Researcher: The target is the ribonuclease P protein component from the Parcubacteria group: MLSEIQKINKKKDFDEIFKKGKIFKGGFLILKIIKNNSGKSRFAFIVSQKVSKKAVIRNKIRRRLAQIIRLNLQNIKVGADIVLIALPGIEKENFLNIQKILNNLLAKAKIIF

The starting minibinder is: MEELFEAFGFSDETFQKLKKKSEDYGENALFSFYAYGFANEDLDNISGEEAEKKFDEYLKYWKENQ

Modelled complex:
Amino acid sequence: MLSEIQKINKKKDFDEIFKKGKIFKGGFLILKIIKNNSGKSRFAFIVSQKVSKKAVIRNKIRRRLAQIIRLNLQNIKVGADIVLIALPGIEKENFLNIQKILNNLLAKAKIIF
Amino acid sequence: MEELFEAFGFSDETFQKLKKKSEDYGENALFSFYAYGFANEDLDNISGEEAEKKFDEYLKYWKENQ
Repeated sequence: MLSEIQKINKKKDFDEIFKKGKIFKGGFLILKIIKNNSGKSRFAFIVSQKVSKKAVIRNKIRRRLAQIIRLNLQNIKVGADIVLIALPGIEKENFLNIQKILNNLLAKAKIIF
Repeated sequence: MEELFEAFGFSDETFQKLKKKSEDYGENALFSFYAYGFANEDLDNISGEEAEKKFDEYLKYWKENQ
């Protein structure tokens, strides 16, 4: 069936990522990235009330980010924990622009090849 | 780092209150709290006042786990 994105969900994992992870910024996105020991990449998609007070809009953005990750899954060779943080302004962007920004960040972080 | 603080969370008023609470723990405590809380929907659709209470609990965890 369709590949499922593995998610980061433990407090300790987020603590480690924010203590030791590398940061990559571009457009209306920030990535926080740390290598993990599992060899499989895990993701978190952060869209806070700063982006929109409307949950429908925040969920739409989360779904768009997840879809872009799914399109890249076969090209992700590194086992890493990756936190994607949406910045204000992303709610005004179309899917293609978000895709370009995220793909550029993943390449810059050497997550995709 | 200032841009990252503005990137996510709640109102600026709430952020300043949480930032003040985090001064003895470092900035990463607040970022981790926001990331964990929004990723697991614990902070979705709650008030800033509710977030302050949750952050007090999170700081106890943070201190114990460094």

Modeller: All structures and binding outcomes here are computed predictions, not measurements.

Researcher: What do the binder mutations Tyr61 to Trp and Trp62 to Tyr do to predicted affinity?

Modeller: They raise it, making this design the current lead. In helix 4, Trp61 rests against target Lys11 and Lys12, giving up tyrosine's hydrogen bonds to Asp15 and the Lys12 backbone. Binder Tyr62 leaves target Lys19 but hydrogen-bonds to Asp15. The broader ring at 61 may suit the lysines' hydrocarbon stems, though neither mutation is tested alone.

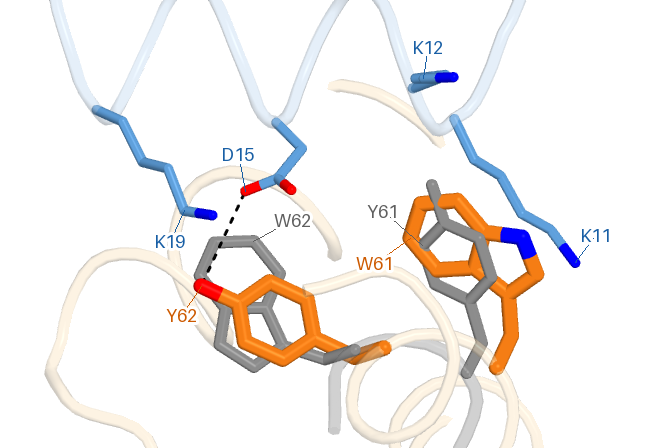
Tyr61 to Trp and Trp62 to Tyr, with old side chains gray, new ones orange, and target Lys11, Lys12, Asp15 and Lys19 blue. Each close-up shows one of several predicted models, with close polar atoms joined by dashes; the description keeps to bonds found in a majority of the models.

Researcher: Can a design with Glu6 to Gln and Ser32 to Leu out-bind the current lead?

Modeller: No, it is predicted to fall far short. In helix 3, Ser32 meets target Phe14, while leucine also reaches Lys11 and Asp15, possibly crowding that surface. Binder Gln6 gains a backbone hydrogen bond to target Lys50, but binder Ala7 loses its bond to Ser48.

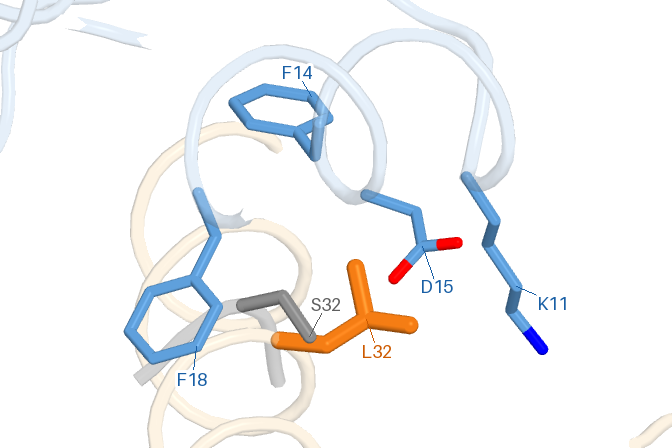
Ser32 to Leu, with target Lys11, Phe14, Asp15 and Phe18.

Researcher: True or false: with Ala29 to Val and Glu41 to Arg, the design binds less tightly than the current lead.

Modeller: False; it is predicted to bind more tightly and becomes the current lead. Position 29 makes no lasting target contact either way. Loop residue 41, previously unengaged, now lies against target Arg62 despite their like charges. Binder Tyr62 also gains target Lys19, but these contacts don't clearly explain the improvement.

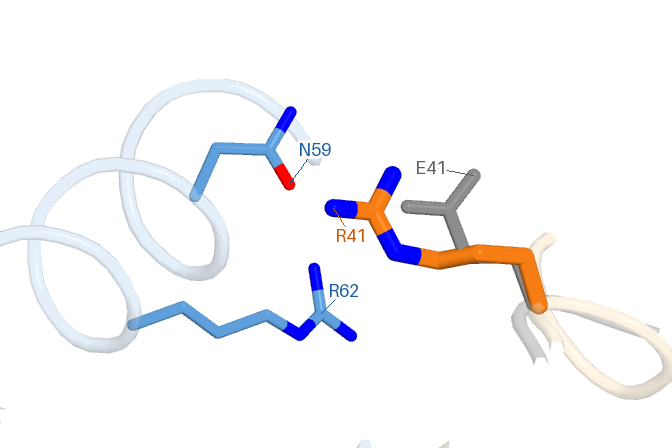
Glu41 to Arg, with target Asn59 and Arg62.

Researcher: Are Phe8 to Leu, Ser32 to Ala and Asn45 to Asp together enhancing, neutral or detrimental?

Modeller: Enhancing for predicted affinity, so all three join the current lead. Loop residue Leu8 keeps target Ile46 and Ile85 while releasing Phe18. Ala32, like serine, sits against target Phe14 and Phe18, where a small nonpolar group plausibly fits better. Asp45 turns a hydrogen bond with target Arg58 into a salt bridge. Their contributions can't be separated.

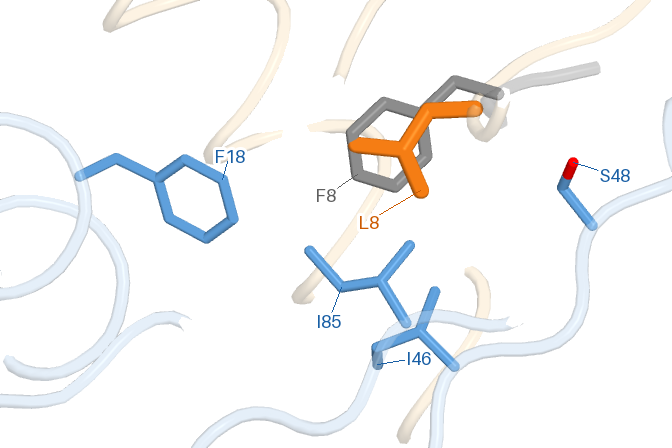
Phe8 to Leu, with target Phe18, Ile46, Ser48 and Ile85.

Researcher: Will Glu6 to Arg and Trp61 to Phe let the binder engage more strongly?

Modeller: No, far less strongly in the prediction. The smaller ring at 61 keeps target Lys11 but loses Lys12. In helix 1, residue 6 still only grazes target Lys50, now with a like charge. Reduced packing and repulsion could both matter.

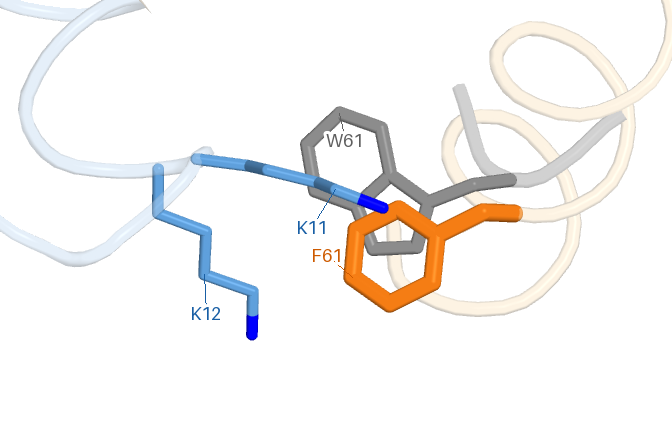
Trp61 to Phe, with target Lys11 and Lys12.

Researcher: What do Asp12 to Gln and Tyr36 to Ser do to modelled affinity?

Modeller: They lower it sharply, and no reliable bound arrangement emerges. In the current lead, Asp12 in helix 2 forms a salt bridge with target Lys50, and Tyr36 in helix 3 covers target Asn9, Lys10, Lys11 and Phe14. Removing the charge and the ring probably weakens separate anchors.

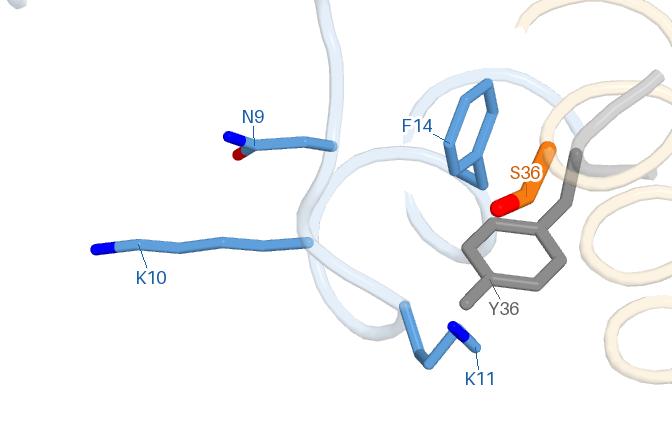
Tyr36 to Ser, with target Asn9, Lys10, Lys11 and Phe14.

Researcher: Can a design with Asn28 to Leu, Phe38 to Gln and Asn40 to Lys out-bind the current lead?

Modeller: No, predicted binding is much weaker, and its placement is uncertain. The original helix 3 residues respectively touch target Phe18, rest on Ser48 and skim Asn9. Losing the ring or adding positive charge near a lysine-rich stretch might hurt, but there are no dependable new contacts to judge by.

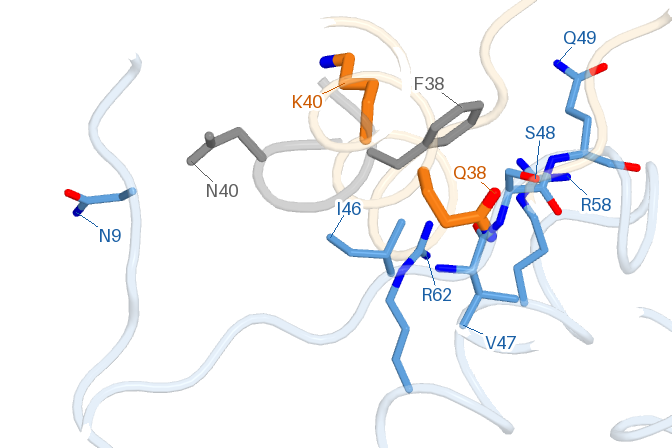
Phe38 to Gln and Asn40 to Lys, laid onto the current lead's pose, with target Asn9, Ile46, Ser48 and Arg62.

Researcher: True or false: Glu6 to Ser, Leu8 to Phe and Asn28 to Gly loosen binding.

Modeller: True, according to the prediction. Residue 6 stays peripheral, and Phe8 meets target Ile46 and Ile85 as leucine does. Gly28 largely loses target Phe18 and may destabilize helix 3. Binder Asp44 also loses its salt bridge to target Arg58.

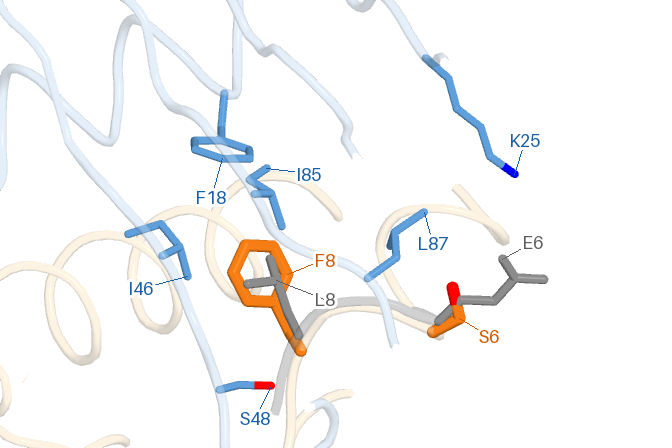
Leu8 to Phe and Glu6 to Ser, with target Phe18, Ile46, Ile85 and Leu87.

Researcher: How would you classify Leu4 to Met, Ala32 to Leu and Ala39 to Leu: enhancing, neutral or detrimental?

Modeller: Strongly detrimental to predicted affinity, with no trustworthy model of the complex. In the current lead, Leu4 touches target Phe18 and Ile30, and both alanines sit against target Phe14. Leucines may prevent that close approach, consistent with the earlier Leu32 design.

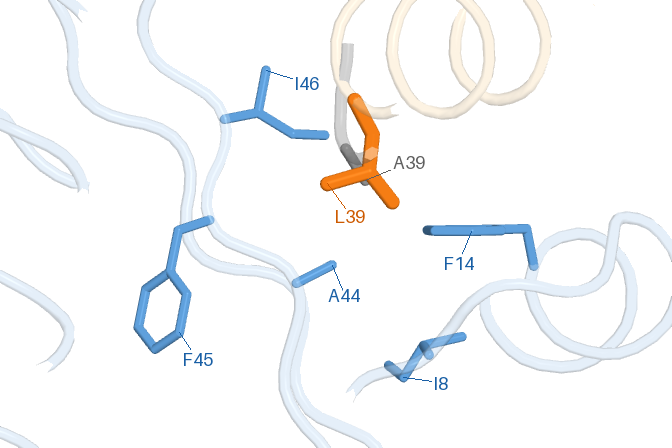
Ala39 to Leu, with target Ile8, Phe14, Ala44, Phe45 and Ile46.

Researcher: Will Phe31 to Glu and Asp45 to Glu give a stronger hold?

Modeller: No, a weaker one is predicted. Glu31 still meets target Phe18, but offers a charged group in place of an aromatic partner. The longer Glu45 trades the salt bridge with target Arg58 for packing and a hydrogen bond to the backbone of Ala55. Either exchange could be costly.

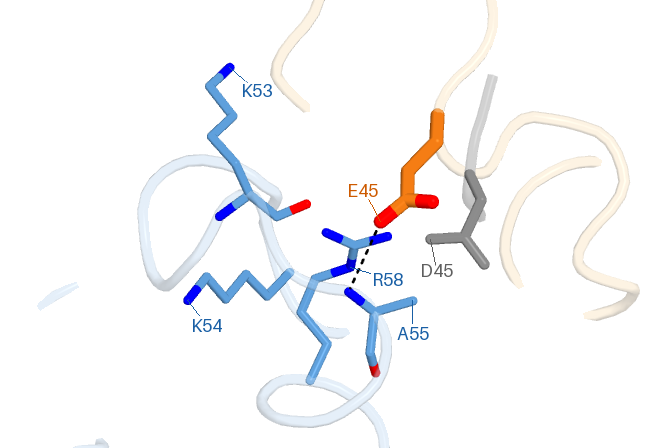
Asp45 to Glu, with target Lys53, Lys54, Ala55 and Arg58.

Researcher: What do Ala7 to Thr and Ala35 to Ile do to computed affinity?

Modeller: They lower it greatly. Thr7 keeps alanine's contacts with target Ser48 and Leu87. Ile35 keeps target Phe14, Phe18 and Ile46 and adds Val83, while helix 1 loses target Lys25 and Ile30. The branched side chains may shift the binder's seating, so an added contact need not mean a better fit.

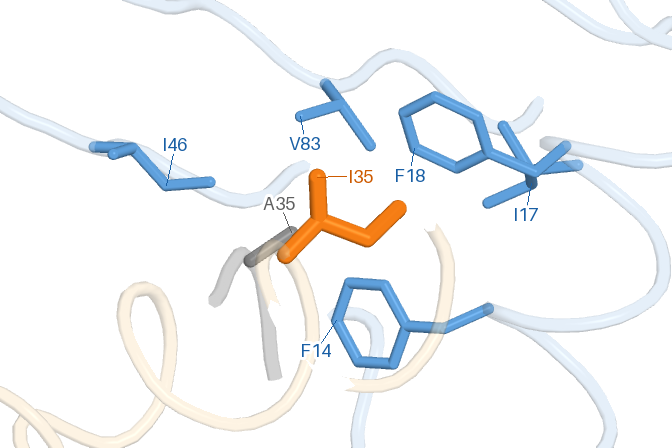
Ala35 to Ile, with target Phe14, Phe18, Ile46 and Val83.

Researcher: Can a design with Glu3 to Arg and Phe31 to Arg out-bind the current lead?

Modeller: No, it falls short in the prediction. Glu3 in helix 1 lies against target Lys25 and Ile30, whereas arginine only brushes Lys25, perhaps repelled. Arg31 stays on target Phe18 but, like glutamate there, may be a poorer partner than phenylalanine.

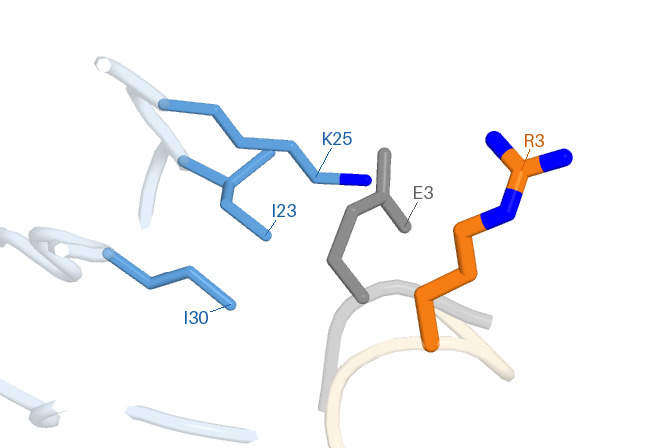
Glu3 to Arg, with target Ile23, Lys25 and Ile30.

Researcher: True or false: Asp44 to Tyr and Trp61 to Asp make binding less tight.

Modeller: True, by a large predicted margin. Loop residue Asp44 forms salt bridges with target Arg58 and Arg62. Tyrosine packs against target Val47, Gln49 and Arg58 and hydrogen-bonds to Arg62 and the Val47 backbone, but lacks the charge. Asp61 replaces ring packing with a salt bridge to target Lys11. The new contacts apparently don't repay the losses.

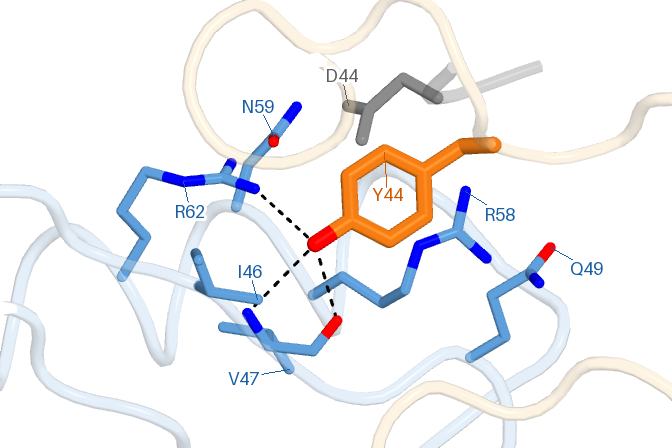
Asp44 to Tyr, with target Val47, Gln49, Arg58 and Arg62.

Researcher: Is the combination of Ala7 to Val, Leu8 to Ile and Tyr36 to His enhancing, neutral or detrimental?

Modeller: Detrimental to modelled affinity. Val7 adds target Pro88 but loses the backbone hydrogen bond to Ser48, while Ile8 retains target Ile46 and Ile85. His36 hydrogen-bonds to the backbone of target Asn9 and keeps Lys11 and Phe14, but leaves Lys10. The lost bond or smaller ring may be responsible.

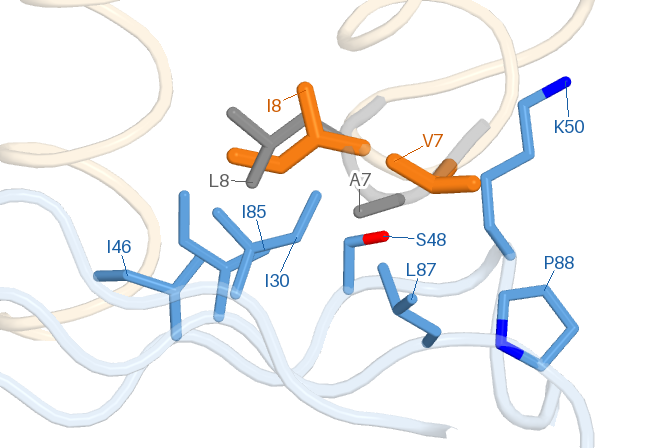
Ala7 to Val and Leu8 to Ile, with target Ile46, Ser48, Ile85, Leu87 and Pro88.

Researcher: Will Leu4 to Ile and Leu8 to Lys let the binder engage more strongly?

Modeller: No, weaker binding is expected. Ile4 keeps target Phe18 and swaps Ile30 for Ile85. Lys8 leaves target Ile46 and Ile85 and scarcely reaches Ser48 and Gln49, probably because its charge suits the hydrophobic patch poorly.

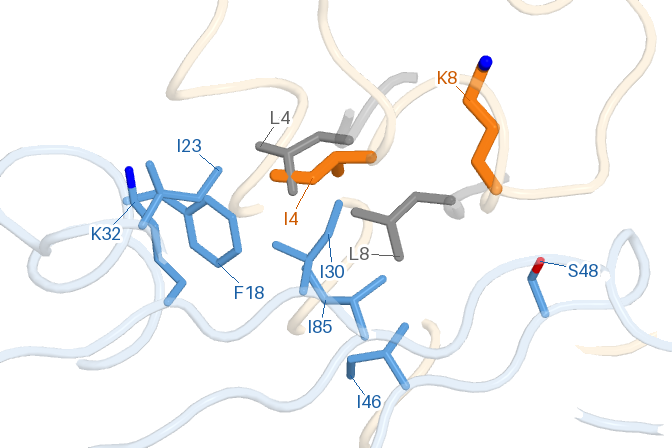
Leu4 to Ile and Leu8 to Lys, with target Phe18, Ile30, Ile46, Ser48 and Ile85.

Researcher: What do Glu6 to Arg and Asp44 to Ser do to predicted affinity?

Modeller: They lower it substantially. Arg6 gains a backbone hydrogen bond to target Lys50, but Ser44 only skims target Gln49 and Arg58, losing both salt bridges. That again suggests the acid matters, although Arg6 also appears in another design predicted to be much weaker.

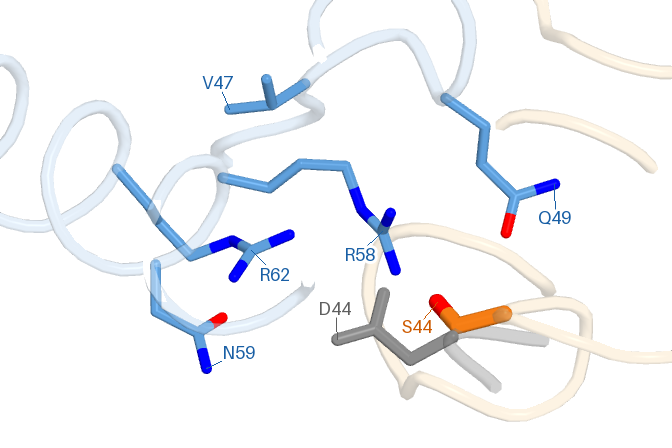
Asp44 to Ser, with target Gln49, Arg58 and Arg62.

Researcher: Which design is best overall?

Modeller: The one carrying Phe8 to Leu, Ala29 to Val, Ser32 to Ala, Glu41 to Arg, Asn45 to Asp, Tyr61 to Trp and Trp62 to Tyr. It is predicted to bind far better than the start, and its sequence is: MEELFEALGFSDETFQKLKKKSEDYGENVLFAFYAYGFANRDLDDISGEEAEKKFDEYLKWYKENQ

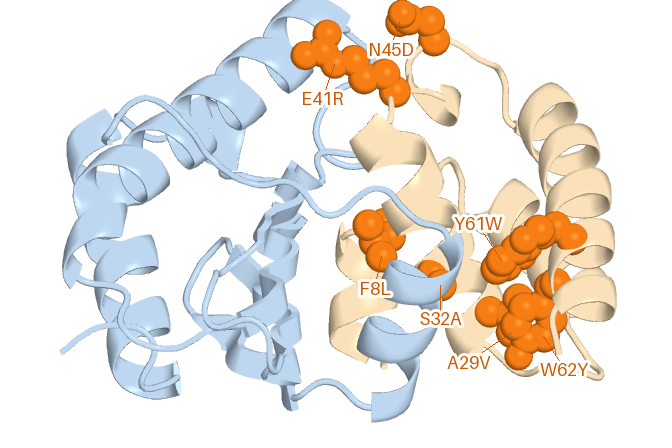
The final complex, with the target pale blue, the binder pale orange and side chains that differ from the start as orange spheres.

Researcher: What does this target want from a binder?

Modeller: Because the mutations come in groups, individual preferences are inferences. The predictions favor a helix lying close against target Phe14 and Phe18, with small alanines at binder positions 32, 35 and 39, flanked by aromatic Phe31, Tyr36 and Phe38. Binder Leu4 and Leu8 cover the hydrophobic strand residues Ile30, Ile46 and Ile85 of the target, while binder Ala7 and Gly9 make backbone hydrogen bonds to target Ser48.

Around that core, they favor aspartates at binder positions 44 and 45 for the target's Arg58 and Arg62 patch, and at 12 for target Lys50. In helix 4, they favor Trp61 against target Lys11 and Lys12, with Tyr62 by target Asp15. They disfavor enlarging the close-packed alanines, putting charges at 8 or 31, shrinking the rings at 36 or 61, and removing the acid at 44.